# A nanobody against a DUF4178 domain-containing protein from Micromonosporaceae

Target sequence: MVPSWEGSLLAGTVAWRILRASQEGQRMPRMHDTQPLYLLTVECYEFVDDGWPPWVKARLVDADGNTWHFAEKTPMFFDQDEPTGSTPLPVMGNGRCEILQSGLDSQGNEILVVRAEVEAIEDDICEFRVRPEQIAGRWNA

Starting nanobody, numbered sequentially along the chain: EVQLVESGGGLVQTGDSLRLSCAASGSTLSSYLAAWFRQAPGKQRELVARVTSSGETDYADFAKVRFTISRDTAKQTVYLQMSSLRPEDTAVYYCAVAVRRYDYWGQGTQVTVSS

A model of the two together, with the target as the first chain:
Amino acid sequence: MVPSWEGSLLAGTVAWRILRASQEGQRMPRMHDTQPLYLLTVECYEFVDDGWPPWVKARLVDADGNTWHFAEKTPMFFDQDEPTGSTPLPVMGNGRCEILQSGLDSQGNEILVVRAEVEAIEDDICEFRVRPEQIAGRWNA
Amino acid sequence: EVQLVESGGGLVQTGDSLRLSCAASGSTLSSYLAAWFRQAPGKQRELVARVTSSGETDYADFAKVRFTISRDTAKQTVYLQMSSLRPEDTAVYYCAVAVRRYDYWGQGTQVTVSS
């Protein structure tokens, strides 16, 4: 079943991503088990499916000002206080990521290159340039 | 690999109470969503209740007064307390757990409520 997605070139991609995850289970690449994981803050702004489990849309504004979009099951962004269909949005969630490297941008401000557990709807990318303040902390299992 | 096993179902009479249990084994779960669903003969499976990892609950309208979902995180067990049972509650009850990307379902336990 393809969910309705008004006015977006990304609507078919979101529907396909949800269908793939439902039919194939968790076939996305895994993070390396021996690397420390961190919490990358994302804004969860809309429920796609508040059935079981709920799916939310989320966005990340990277260090260069680009906005990336995600659609994922709520447990991918929340270890506790998971939003339900009645929870007012937006709420901030946290995706898990590895920090691949750190550096400076052209203005001398610190940036981090991260590999997220989730993939952006735009071309399925999972590596982002983010600011250190977008890392909420270390993920503890 | 997580396995869910429901128990506590059976044949009861109108007005009785039952407590269903759902035990998760195979892995230690640090954070998960849990829910109970039911499916009566000839009907689609429907949500009964769900509980978040922090313990926040949500119920279907038919369950709000008579049913309570809870969980024991140390035992990795989810419960459904059903009170004032009615014949229309007759169904197979299923436990479901969502952990990150993974969804797990139990085999179901039959609840039959006679007049």
């Amino acid at each position: 079943m393809v969910p309705s997605w008004e006015g977006s070139l990304l609507a078919g991609t979101v529907a396909w991503r949800i269908l793939r995850a439902s039919q194939e289970g968790q076939r996305m690449p895994r993070m390396h088990d021996t690397q420390p994981l961190y919490l990358l803050t994302v804004e969860c702004y809309e429920f796609v499916d508040d059935g079981w489990p709920p799916w939310v849309k989320a966005r990340l504004v990277d260090a260069d000002g680009n906005t990336w979009h995600f659609a994922e099951k709520t447990p991918m962004f929340f270890d506790q206080d998971e939003p339900t269909g009645s929870t007012p949005l937006p709420v901030m969630g946290n995706g898990r990521c590895e920090i691949l490297q750190s550096g400076l941008d052209s203005q001398g401000n610190e940036i981090l290159v991260v590999r997220a557990e989730v993939e952006a709807i735009e071309d399925d990318i999972c590596e982002f340039r983010v600011r250190p303040e977008q890392i909420a902390g270390r993920w503890n299992a | 690999e997580v396995q869910l096993v429901e128990s506590g179902g059976g044949l009861v009479q109108t007005g009785d109470s039952l407590r269903l249990s759902c035990a998760a084994s195979g892995s230690t779960l640090s954070s998960y969503l849990a829910a109970w669903f039911r499916q009566a003969p000839g009907k689609q499976r429907e949500l009964v209740a769900r509980v978040t990892s922090s313990g926040e609950t949500d119920y279907a309208d038919f369950a709000k007064v008579r049913f309570t979902i809870s969980r024991d995180t140390a035992k990795q067990t989810v419960y459904l307390q059903m009170s004032s049972l009615r014949p229309e509650d007759t169904a197979v009850y299923y436990c479901a757990v969502a952990v990150r990307r993974y969804d797990y379902w139990g085999q179901g336990t039959q609840v039959t409520v006679s007049s």

Every structure and outcome here is a computed prediction, untested in the laboratory.

## Step 1: Thr52 to Ile

The binder's Thr52, in CDR2, rests against target Glu82. With Ile there, the design ranks far lower, and the starting nanobody remains the lead. No reliable pose emerges, but a larger side chain without a hydroxyl may be a poor neighbor for the carboxylate.

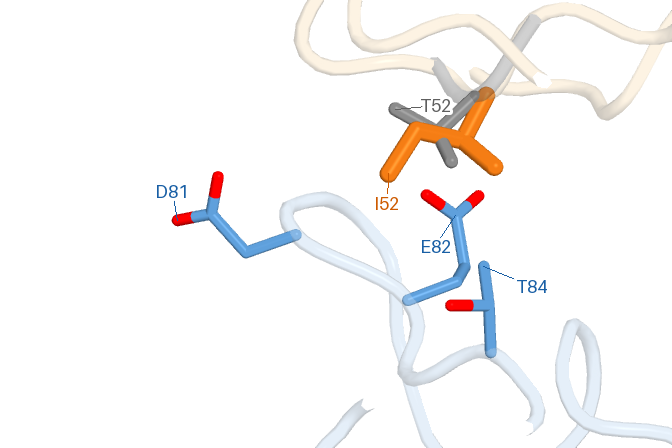
Thr52 to Ile near target Asp81, Glu82 and Thr84, with the old side chain gray, the new one orange and target residues blue. Here and below, any dashes link polar atoms that lie close in one sampled model; a bond that most other predictions lack is treated as absent in the text.

## Step 2: Arg50 to Lys and Asp103 to Arg

Arg50 in CDR2 hydrogen-bonds to the backbone of target Asp50 and Gly51. Asp103 in CDR3 touches target Pro53 and forms a salt bridge with Lys73. The pair of substitutions is predicted to impair binding and is dropped.

The pose shifts: Lys50 lies against target Thr84, while Arg103 meets Trp52 and Pro53 and pairs with Glu82. Losing either the backbone bonds or the Lys73 bridge could explain the decline.

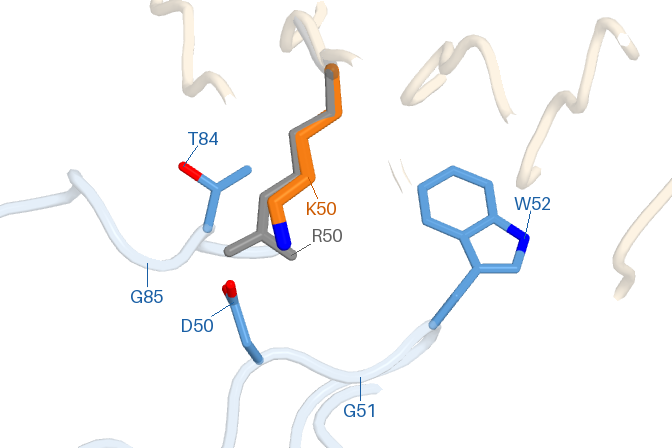
Arg50 to Lys near target Asp50, Gly51 and Thr84, with the old binder laid onto the new pose.

## Step 3: Ala96 to Met

Ala96 in CDR3 sits against target Trp52. Met ranks far lower, gives no dependable pose and is discarded. The binder's Leu33, Ala35, Phe37, Ala98 and Trp105 also surround this tryptophan, so a long side chain probably takes space the ring needs.

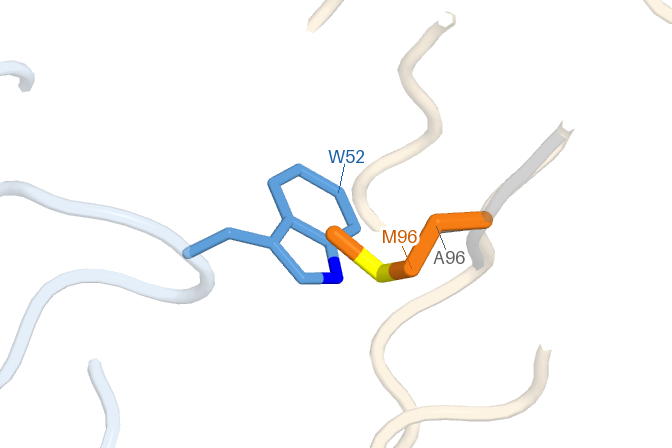
Ala96 to Met beside target Trp52, with the variant laid onto the earlier pose.

## Step 4: Ser31 to Leu

Ser31 in CDR1 touches target Asp79 and hydrogen-bonds to its backbone. Leu is predicted to impair binding severely, so Ser stays. The variant cannot be placed with confidence; a bulky hydrocarbon plausibly fits this acidic loop poorly.

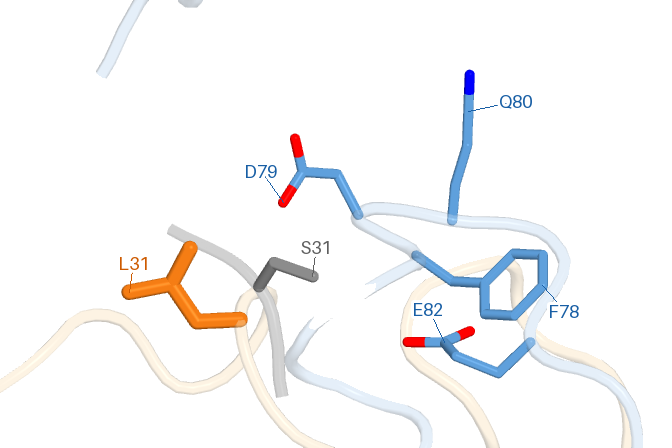
Ser31 to Leu near target Asp79, Gln80 and Glu82, with the variant laid onto the earlier pose.

## Step 5: Leu33 to Pro

Leu33 in CDR1 contacts target Trp52, Pro75 and Glu82. The Pro variant ranks higher and becomes the current lead.

Pro33 keeps Pro75 and Glu82 but leaves Trp52, which the binder's Arg50 now touches. Binder Arg101 gains a salt bridge to target Glu119, and binder Ser53 bonds to the backbone of Asp81, while Ser31 and Ser53 release target Asp79. The compact, rigid ring may let the surrounding loops settle more favorably.

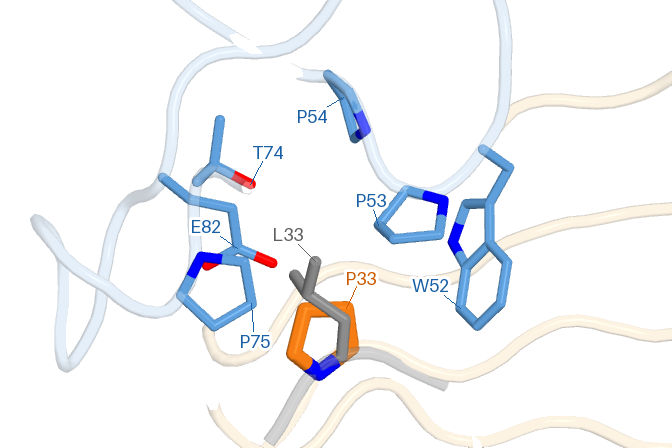
Leu33 to Pro among target Trp52, Pro75 and Glu82.

## Step 6: Pro33 to Val

Val replaces the proline that lies against target Pro75 and Glu82. The design falls far down the ranking, and Pro is retained. With no trustworthy pose, the cause is uncertain. Val is intermediate in size between Pro and Leu, which both fare better, so its branching next to the backbone is a likelier problem than bulk.

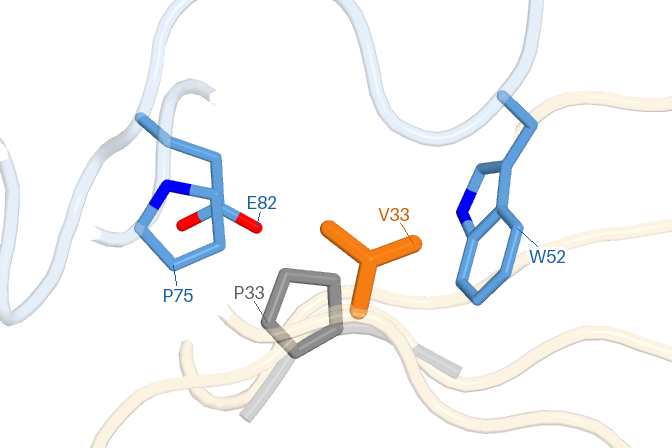
Pro33 to Val near target Trp52, Pro75 and Glu82, with the variant laid onto the earlier pose.

## Step 7: Glu56 to Gln and Ala98 to Val

Glu56 in CDR2 has no stable target contact in the current lead, while Ala98 in CDR3 touches target Trp52 and Pro53. Together the substitutions are predicted to improve binding, and both are carried forward.

Gln56 meets target Thr84, and Val98 adds Lys73 and Pro75 to the alanine's partners. Removing a negative charge near an acidic loop may help, as may filling nonpolar space, but their shares cannot be separated.

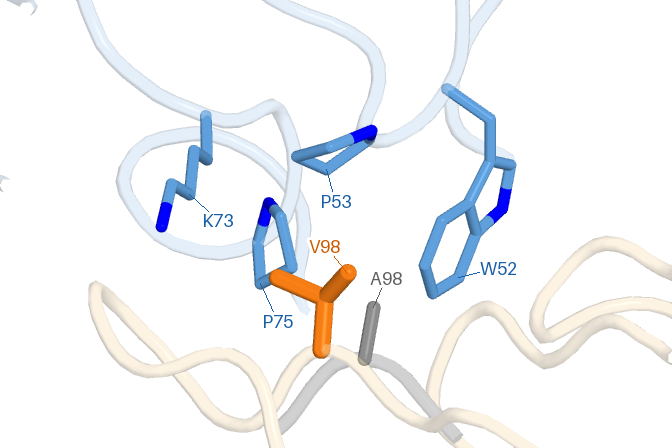
Ala98 to Val among target Trp52, Pro53, Lys73 and Pro75.

## Step 8: Tyr102 to Thr

Tyr102 in CDR3 leans on target Gln26 and hydrogen-bonds to the backbone of Arg27. Thr ranks higher, and this variant takes over as the current lead. It only grazes target Lys73, so direct contacts do not explain the gain. A short, branched residue may better support the shape of CDR3.

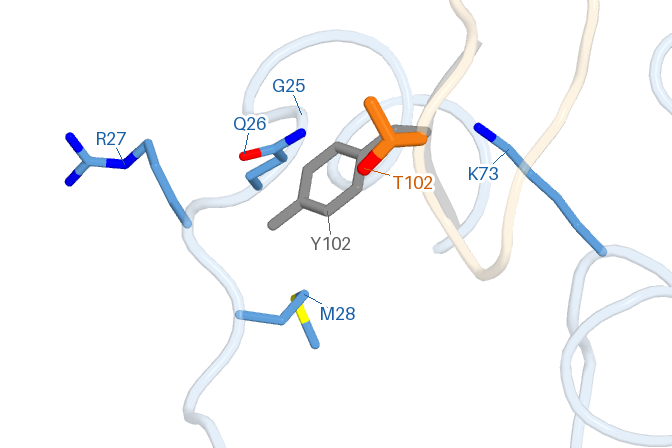
Tyr102 to Thr near target Gln26, Arg27 and Lys73.

## Step 9: Pro33 to Val and Ser54 to Asn

In the current lead, Pro33 touches target Pro75, and Ser54 in CDR2 touches target Asp81. This combination ranks far lower and is set aside.

Asn54 still meets Asp81, but Val33 moves to target Trp52 and Pro53. The binder's Val98 loses Lys73 and Pro75, and its Arg101 loses a backbone bond to Lys73. Val33 may be unseating CDR3, consistent with step 6, although Asn54 could contribute.

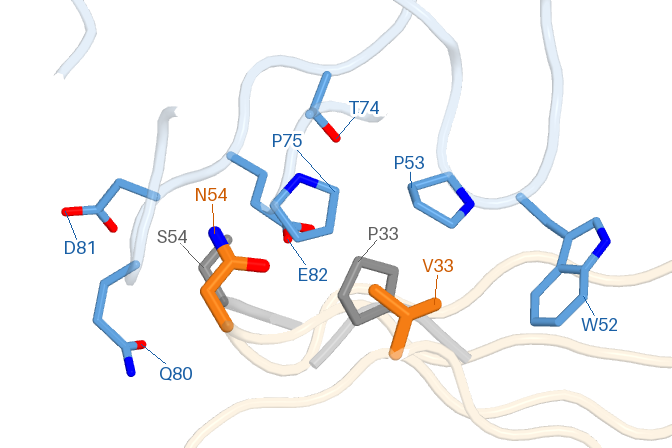
Pro33 to Val and Ser54 to Asn near target Trp52, Pro53, Pro75 and Asp81.

## Step 10: Ser54 to Thr and Asp103 to Tyr

Ser54 adjoins target Asp81, while Asp103 touches target Pro53 and pairs with Lys73. A large loss of binding is predicted, and neither substitution is kept. No convincing pose results. Tyr cannot form the salt bridge and Thr adds bulk beside Asp81, so either may be responsible.

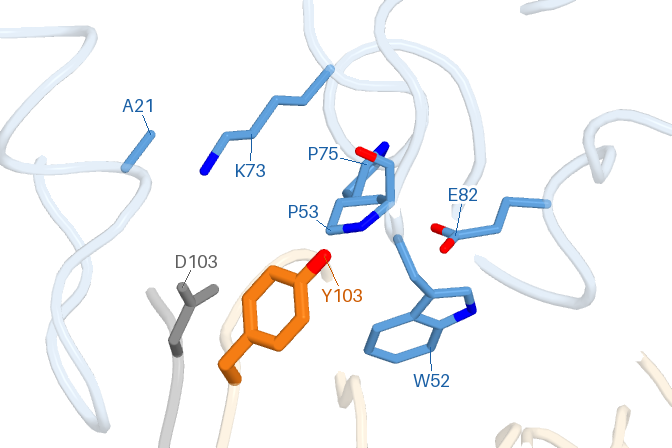
Asp103 to Tyr near target Trp52, Pro53 and Lys73.

## Step 11: Thr102 to Gln

Thr102 makes only glancing contact with target Lys73. Gln ranks far lower, leaving Thr in place. It finds no lasting partner, and the binder's Val98 loses touch with Lys73. Since the larger Tyr was workable, length alone is an unlikely explanation; an indirect effect on the loop is plausible.

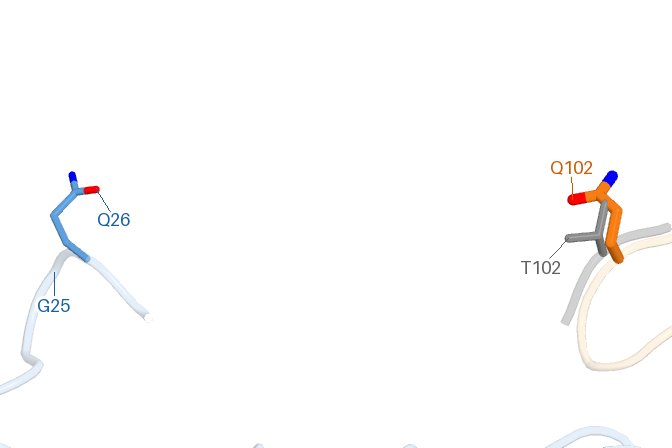
Thr102 to Gln near target Gly25 and Gln26.

## Step 12: Asp103 to Gly and Tyr104 to Phe

Asp103 contacts target Pro53 and Lys73, whereas its CDR3 neighbor Tyr104 has no consistent target partner. The variant is predicted to impair binding greatly and is dropped, with its pose unresolved. Gly removes the charge and may loosen the loop. Every replacement of Asp103 so far accompanies a decline, but always alongside another substitution.

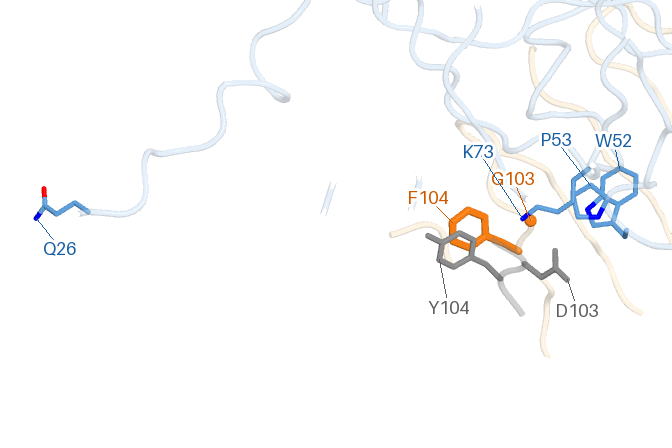
Asp103 to Gly and Tyr104 to Phe near target Gln26, Trp52, Pro53 and Lys73.

## Step 13: Ser54 to Asn and Arg101 to His

Ser54 touches target Asp81. Arg101 in CDR3 lies against target Met28 and Met76, forms salt bridges with Glu72 and Glu119, and hydrogen-bonds to the backbone of Glu117; its own backbone bonds to Lys73. The paired change ranks far lower, so the current lead stands.

Asn54 gains a hydrogen bond to Asp81. His101 keeps the methionines and Lys73 but loses the glutamates, as might be expected of a shorter, mostly neutral residue. Binder Val98 also releases Lys73, and Asp103 releases Pro53. The lost salt bridges are a likely cause, though Asn54 may share the blame.

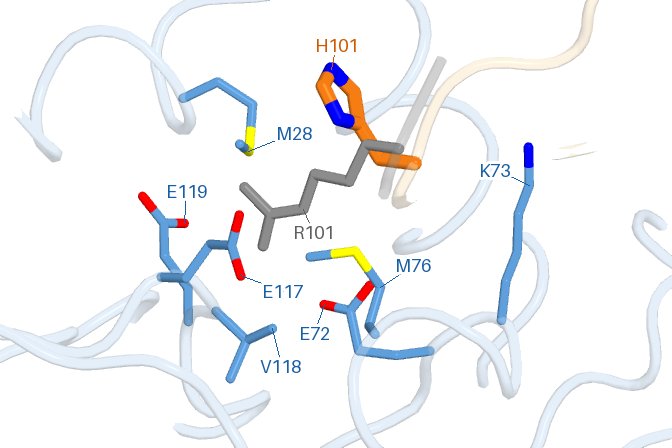
Arg101 to His among target Met28, Glu72, Met76, Glu117 and Glu119.

## Step 14: Arg101 to Lys

This substitution preserves the positive charge of the arginine that engages target Glu72, Glu117 and Glu119. It is predicted to impair binding, and Arg stays.

Lys101 retains Met28, Met76 and Lys73, but exchanges the glutamates for a bond to the backbone of target Arg27. Binder Ser54 also leaves Asp81. Charge alone seems insufficient: arginine's broad guanidinium group can span acceptors that a single amine cannot.

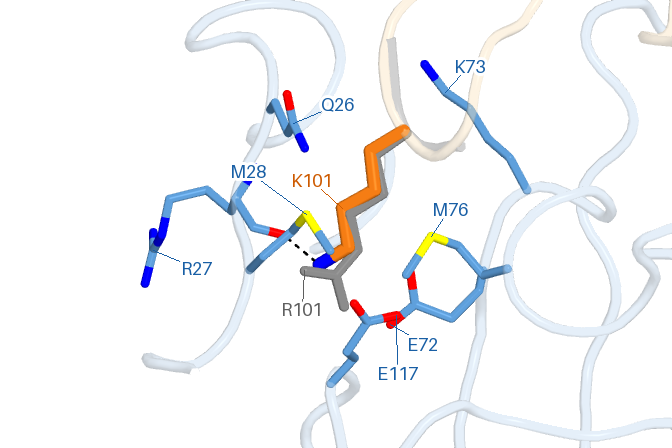
Arg101 to Lys near target Arg27, Met28, Glu72 and Glu117.

## Step 15: Pro33 to Leu

The original Leu returns in place of the proline touching target Pro75. The reversion ranks lower and is not adopted.

Leu33 reaches target Trp52, Pro54, Pro75 and Glu82, and the binder's Ser31 and Ser53 bond to Asp79 again. However, binder Arg50 loses its bond to Gly51, and Val98 loses Lys73. The broader contact apparently comes at the expense of the neighbors' fit.

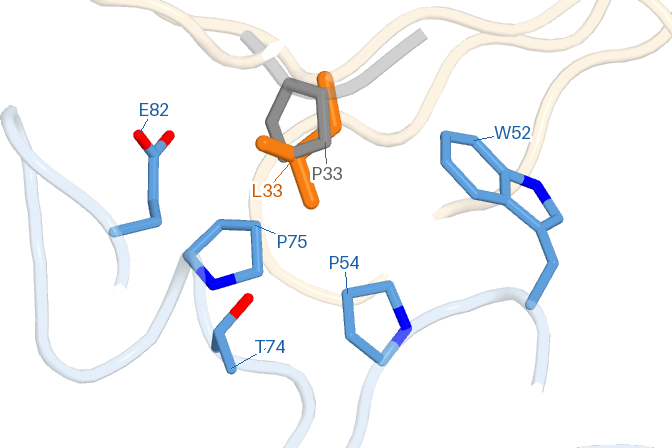
Pro33 to Leu among target Trp52, Pro54, Pro75 and Glu82.

## The final design

The best design is the lead from step 8, carrying Leu33 to Pro, Glu56 to Gln, Ala98 to Val and Tyr102 to Thr. It ranks far above the start, and its interface is predicted with confidence.

Final sequence: EVQLVESGGGLVQTGDSLRLSCAASGSTLSSYPAAWFRQAPGKQRELVARVTSSGQTDYADFAKVRFTISRDTAKQTVYLQMSSLRPEDTAVYYCAVVVRRTDYWGQGTQVTVSS

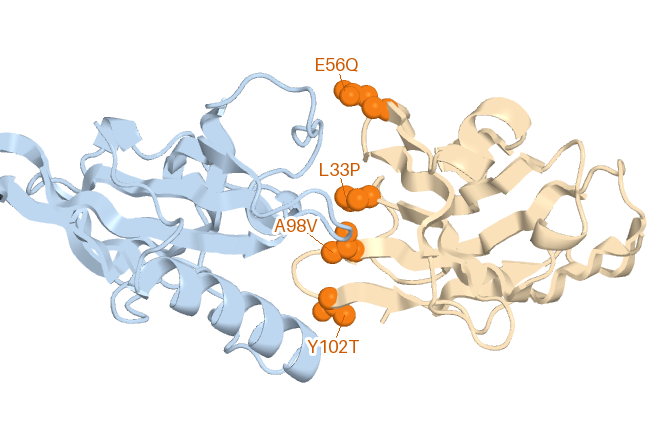
The final complex, with the target pale blue, the binder pale orange and side chains that differ from the start as orange spheres.

## What the target wants from a binder

The predictions favor a close nonpolar fit around target Trp52, Pro53 and Pro75. The binder supplies it with Ala35, Phe37, a small Ala96, a compact Pro33 and Val98, the last introduced only together with Gln56.

Around that core, they favor long basic side chains on the binder. Arg101 reaches target Glu72 and Glu119, Arg100 pairs with Glu117, and Arg50 bonds to the backbone of Gly51. Binder Asp103 complements target Lys73, although its contribution is never isolated. Small polar residues at binder positions 52 to 54 suit target Asp81 and Glu82, and Thr is preferred at 102 despite making little contact.

The predictions argue against large hydrophobic residues at binder positions 31, 52 and 96, Val at 33, Gln at 102 and Lys in place of Arg101. At 33 and 102, they favor the residue that appears to suit its neighbors over the one that touches more of the target.